# Editing a minibinder against a Cucumis major latex protein

The target is a Bet v I/major latex protein domain-containing protein from Cucumis, or possibly one domain of it. Its binding site spans the C-terminal helix, a shorter helix and nearby loops, with charged residues bordering a hydrophobic patch.

Target sequence: MMESDSIEKKFKLKHSSAEKFYGFLRNDLGDLVKMFPDVYKTIEVVEGRTFSSGSVVHFQYHLGDQVVSEKWLIKVADDAKKCIVYEAVEGDMLNYYKMLRARVEAVNGRSNEIGESFAEWTVEFEKADENVPLPQTHLDLFVEMSKAVDAYCFSCSK

The binder has 86 residues and meets this site with its second and third helices.

Starting binder: SVEEIMRAIRRALAETMERMREVYRRGEGDAEEQVEELIDEFLADIVDTYVAMREAGYPEEEAKRVFFQMIAELFSGVREVRREAQ

Predicted structure:
């Protein structure tokens, strides 16, 4: 029996706020195709109507050198906590991970001014066997796209 | 003009990409952290460009189009540099 484990990375929202960053993920996630056209090819809600709890999102994207196609269930979209939990429910990664879950949380700092907020991605997983690597490539992608989102959200209306 | 702005920012991108290549050539244990800092620096340059365009009177949609384009070019460049380093 393989134990569950997690890897995480916290980073500062240098240009936006927790509210704007979270709002992009909740409402505008499909715009990642415009920001990362060499990485994200498809982002579509295939069950449900929006990027909210209970919806299933189909992603087609480059993960390292591979093109992957996956469906992720939004298990939690807690607007008050600015927290979203995604769980992989279909795709090739489930041959490598019995469970694969991504959590993002955005937190305002001591004031709600730009530069005082941070976000954290946590990738929780259970390997299918001992030889499966940590899902570092997923974590790295999530953090890098989040930095672009943070910068873009500077240009968004309040 | 937008053409002049794009030429200037693309020159800065080329310089940033070459600095990333130098980081990988040195091969220090914190290479990815150094590359992350270069990415952060260039993202700040993109934000500054947006601000400058809006202050100069460019319409919001035009400034956002430049913004989207430069984000796309940055991360395409990062992927290229990382591929070269393997």

All structures and binding outcomes here are computed predictions, and none has been measured. Each mutant is compared with the parent sequence, the best binder so far.

## D40Y+V51L

On binder helix 2, D40 forms salt bridges with target K14 and K147, while V51 rests against target F154. Would D40Y+V51L make the complex more or less stable?

Less stable, by prediction. Y40 lies against both lysines and hydrogen-bonds to the target's K12 backbone, while L51 only grazes F154. Lost charge pairing is a plausible cause, though either edit could contribute.

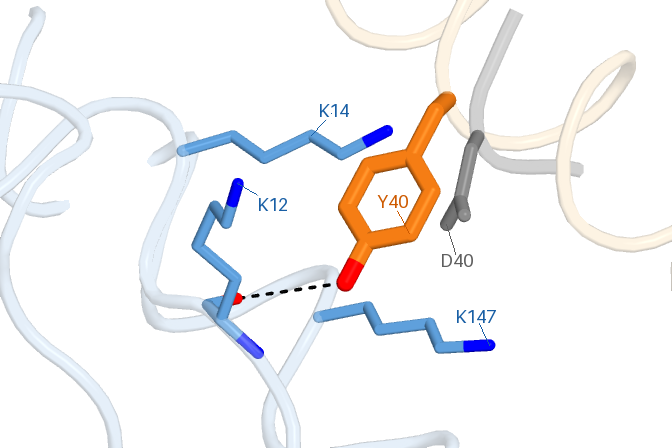
D40Y near target K12, K14 and K147, with the old side chain gray, the new one orange and target residues blue. Throughout, dashed lines are the polar contacts of just the one model drawn; only those that persist from model to model count as bonds in the text.

## R82H

Binder R82, late in helix 3, forms a salt bridge with target E144. Would R82H make binding worse or better?

Worse, in the model. H82 finds no steady partner, probably because histidine is shorter and mostly uncharged.

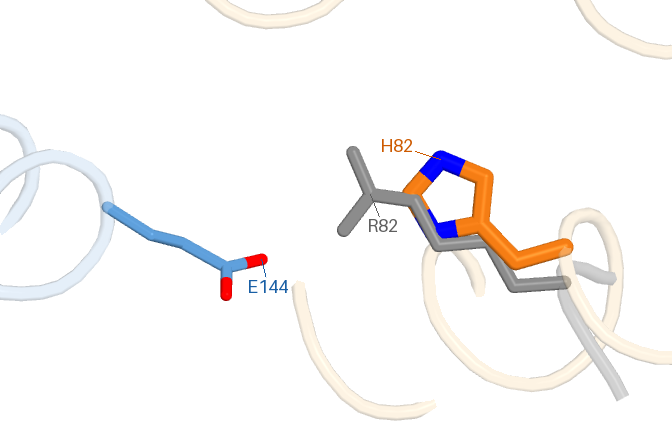
R82H with target E144.

## Y50F+K64R

Binder Y50 touches target F154 and S155, and binder K64 also touches S155. Tighter or looser binding after Y50F+K64R?

Neither, as computed, so the parent sequence stays. F50 keeps only S155, and R64 shifts to target Y152. Both edits are conservative, which may explain the tolerance.

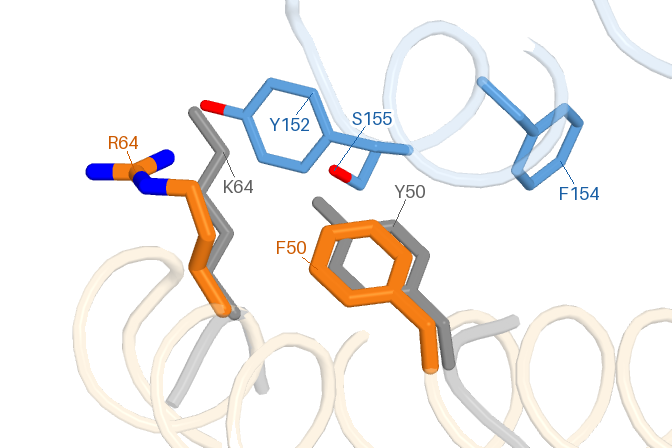
Y50F+K64R with target Y152, F154 and S155.

## A72K

Binder A72, on helix 3, sits against P37 in a target loop. What verdict would you give A72K?

Unfavourable; predicted binding goes down. K72 still touches P37, so the contacts offer no explanation. A long, flexible side chain may fit poorly here.

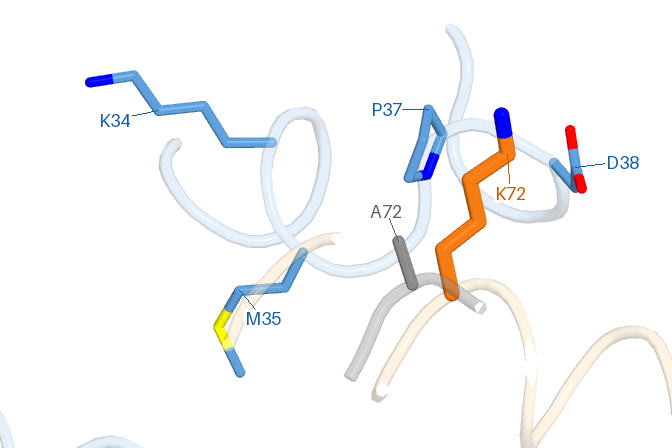
A72K with target K34, M35, P37 and D38.

## I71V+F75H

On helix 3, binder I71 meets target M35, and binder F75 meets target F36, E144 and A148. Is the complex more or less stable with I71V+F75H?

It is predicted to be less stable. V71 keeps M35, while H75 keeps F36 and E144 but loses A148. Together, the edits probably bury less hydrophobic surface.

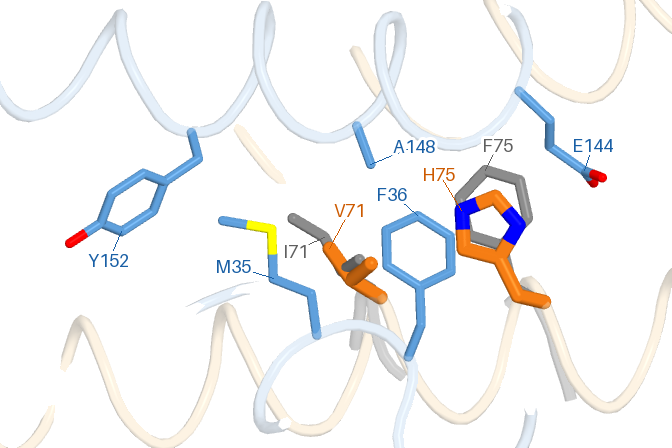
I71V+F75H with target M35, F36, E144 and A148.

## L43M+R82Q

Binder L43 leans on target K147 and A151, while R82 pairs with target E144. Would L43M+R82Q give a worse binder or a better one?

Far worse, by prediction. M43 trades K147 for target A148, and neutral Q82 has no lasting contact. The broken salt bridge likely matters, but methionine's share is unknown.

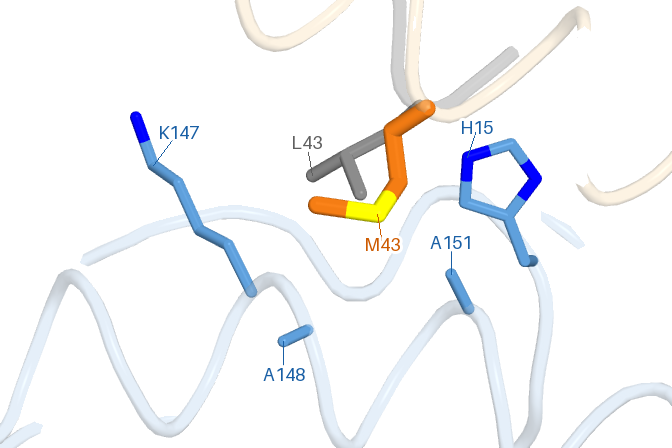
L43M with target H15, K147, A148 and A151.

## R79E+R82K

Binder R79 touches target V39 and H62, one turn from R82 and its bridge to target E144. Does R79E+R82K tighten or loosen binding?

Modelled binding is much looser. K82 preserves the bridge, but E79 puts a negative charge near E144, which suggests repulsion.

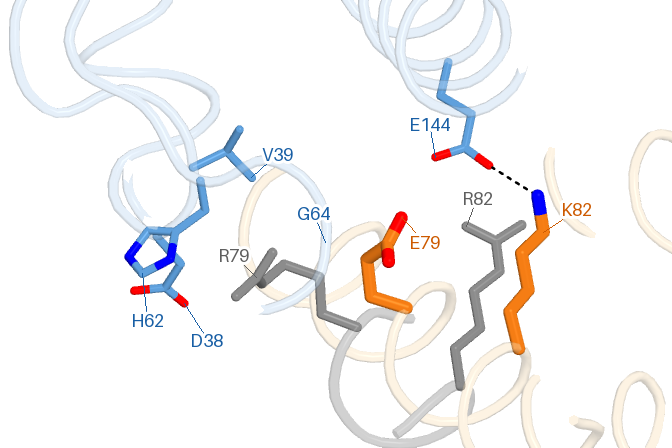
R79E+R82K with target D38, V39, H62 and E144.

## E60K

Binder E60, early in helix 3, just brushes target S155. How would you judge E60K?

Favourably; predicted binding goes up, and this mutant becomes the parent sequence. K60 hydrogen-bonds to the backbone of K158, the target's last residue. A positive charge plausibly suits the chain's negatively charged end.

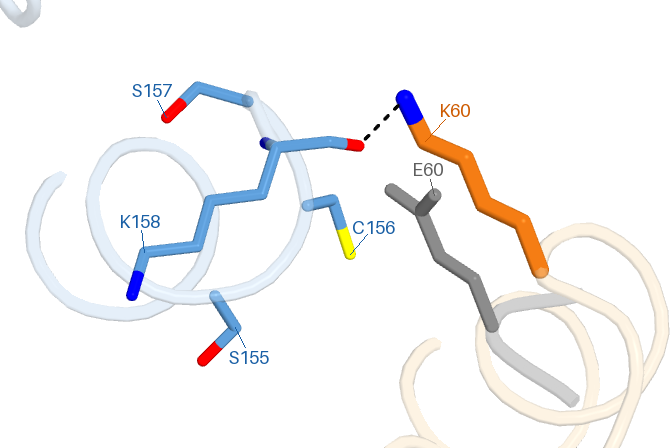
E60K with target S155, C156, S157 and K158.

## R79Y

Binder R79 now forms a salt bridge with target D38 and touches target V39. Would R79Y leave the complex more or less stable?

Less stable, as modelled. Y79 touches both residues but cannot pair charges, which probably matters on this acidic patch.

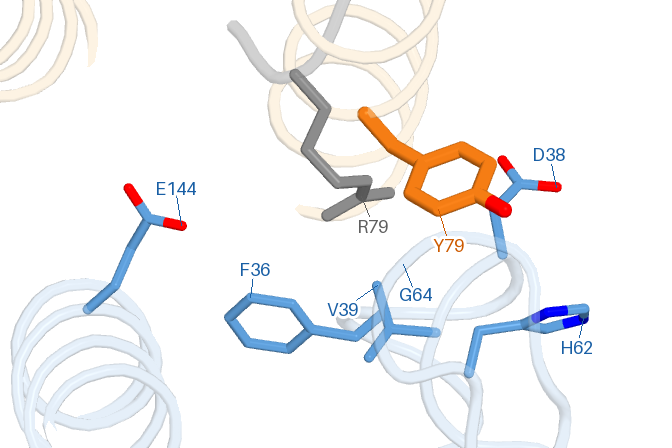
R79Y with target D38, V39 and E144.

## A44S+I71V

Binder A44 skims target H15, and binder I71 contacts target M35 and A148. Is binding worse or better with A44S+I71V?

Neither, by prediction, and the edits are not kept. S44 remains peripheral, and V71 holds M35 but loses A148. This tolerance hints that F75H was the costlier edit in I71V+F75H.

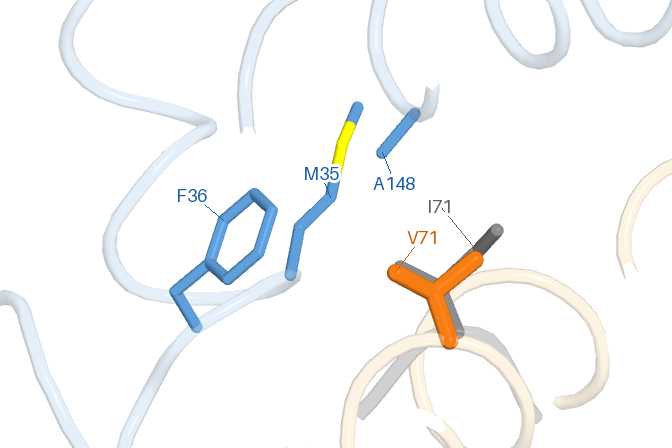
I71V with target M35, F36 and A148.

## A72M+R82A

Binder A72 touches target P37 and shares a backbone hydrogen bond with target M35, while R82 bridges to target E144. Tighter or looser after A72M+R82A?

Far looser, in the model. M72 keeps P37 without the hydrogen bond, and A82 makes no steady contact. Both losses may contribute.

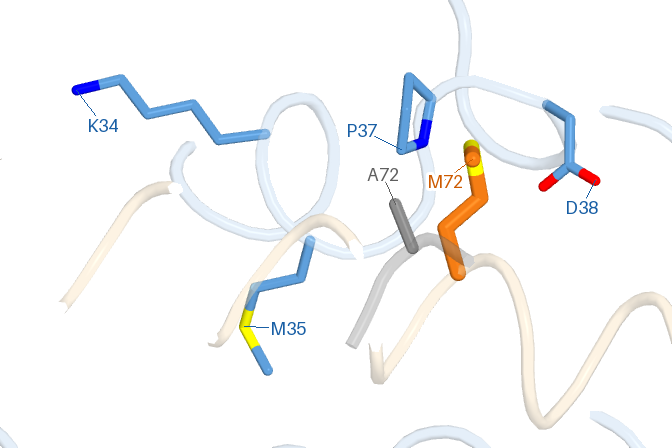
A72M with target K34, M35, P37 and D38.

## E36I+K60L

Binder E36, on helix 2, pairs with target K147, and K60 bonds to the target's K158 backbone. What is your verdict on E36I+K60L?

Unfavourable; computed binding falls. I36 still touches K147, while L60 has no stable partner. Neither hydrophobic side chain can replace the polar link, which likely explains the decline.

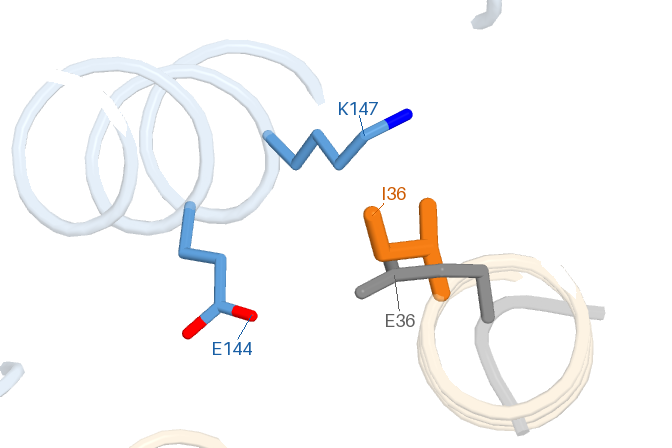
E36I with target E144 and K147.

## F68W

Binder F68, midway along helix 3, nestles among target D31, K34, M35 and Y152. Does F68W make the complex more or less stable?

Predicted stability drops. W68 retains only K34 and Y152, suggesting that the larger ring cannot settle against M35.

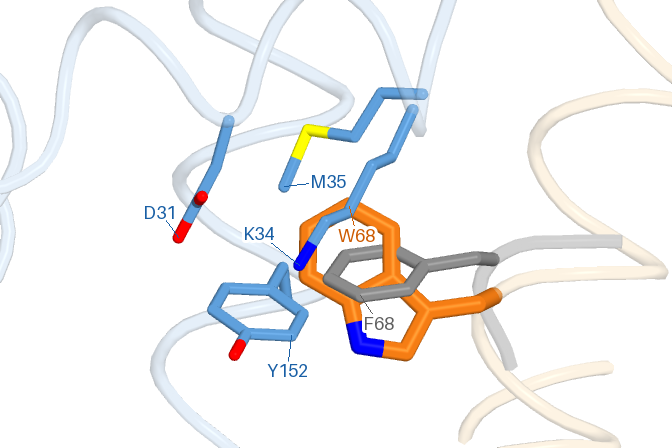
F68W with target D31, K34, M35 and Y152.

## E15G+V51A

In the parent sequence, neither E15 on helix 1 nor V51 on helix 2 steadily touches the target. Would E15G+V51A make binding worse or better?

Better, by prediction, and both edits join E60K in the parent sequence. Neither new residue makes steady contact. Binder F75 gains target A148, while R82 loses its bridge to target E144, so the contacts do not clearly explain the gain.

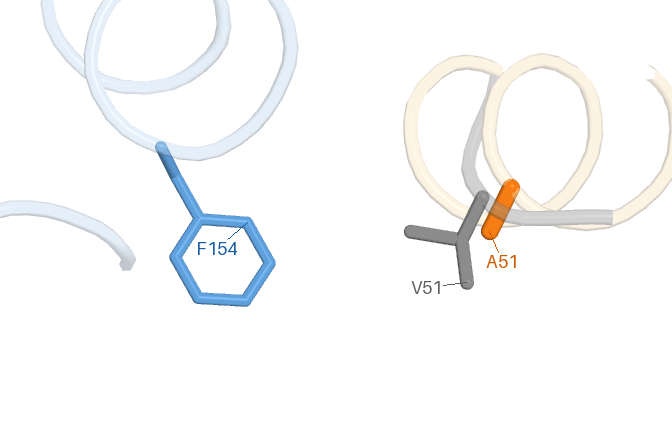
V51A with target F154.

## E36A+F67Y

Binder E36 pairs with target K147, and binder F67 lies against target A151, Y152, S155 and C156. Tighter or looser with E36A+F67Y?

Much looser, as computed. A36 hardly reaches K147. Y67 keeps A151 and Y152 and hydrogen-bonds to the latter's backbone, but loses S155 and C156. The missing salt bridge, an awkwardly placed hydroxyl, or both may be responsible.

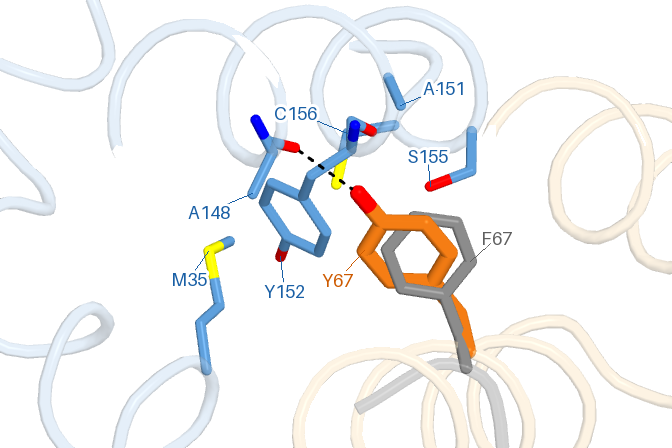
F67Y with target A151, Y152, S155 and C156.

## F68V

Binder F68 currently contacts target K34, M35 and Y152. How would you rate F68V?

Strongly unfavourable; predicted binding drops sharply. V68 has the same neighbours, so the partners alone do not explain it. Valine probably fills the space less completely.

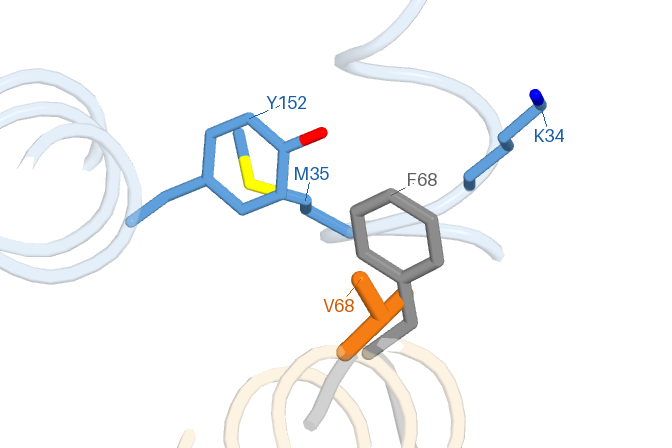
F68V with target K34, M35 and Y152.

## K64Q+A72P

Binder K64 hydrogen-bonds to target Y152 and touches target C156, while A72 meets target P37. Would K64Q+A72P make the complex more or less stable?

More stable, by prediction, and both edits are kept. Q64 rests against target S155 and hydrogen-bonds to it, and P72 contacts target M35 as well as P37. Compact proline may fit this loop snugly, though neither edit can be credited alone.

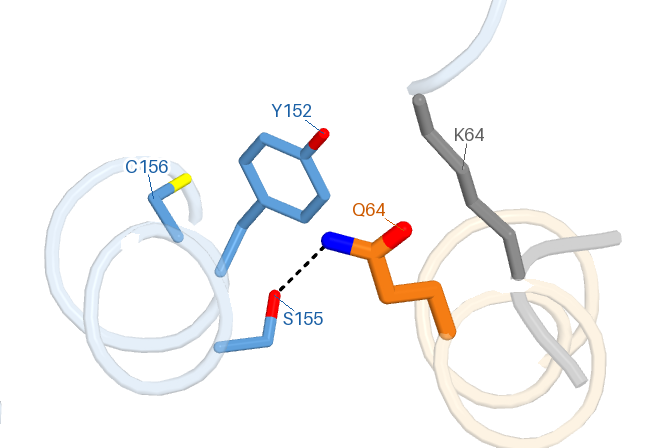
K64Q with target Y152, S155 and C156.

## What this target wants

The best design carries E15G+V51A+E60K+K64Q+A72P. It is predicted to bind far better than the start, with a confidently modelled interface.

Final binder: SVEEIMRAIRRALAGTMERMREVYRRGEGDAEEQVEELIDEFLADIVDTYAAMREAGYPKEEAQRVFFQMIPELFSGVREVRREAQ

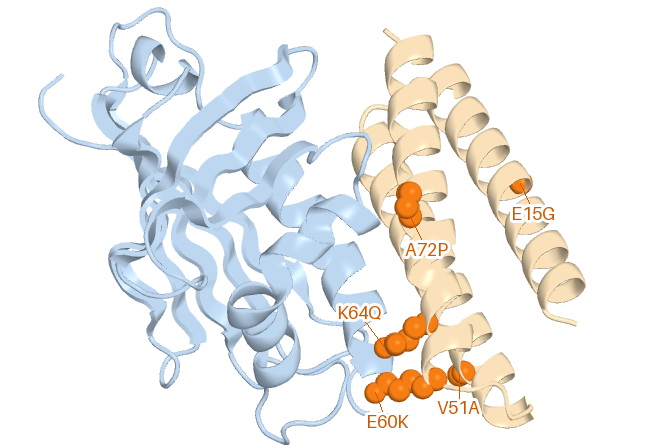
The final complex, with the target pale blue, the binder pale orange and side chains that differ from the start as orange spheres.

The predictions favour a hydrophobic core of binder L43, V47, Y50, F67, F68, I71 and F75, covering the target's C-terminal helix and its M35 and F36. The clearest preference is for phenylalanine at 68, over both tryptophan and valine. Support for phenylalanine at 67 and 75 comes only from paired edits. Position 72 appears to suit compact alanine or proline, and 64 accommodates polar side chains such as glutamine.

Around that core, they favour acidic binder residues at 36 and 40, facing target K9, K14 and K147, and arginines at 79 and 82, near target D38 and E144. Lysine is preferred to glutamate at binder position 60, although neither K60 nor R79 holds a steady contact in the final model. The changes to avoid, by these predictions, are stripping those border charges, placing an acid near target E144, putting a long side chain at binder position 72 and resizing binder F68.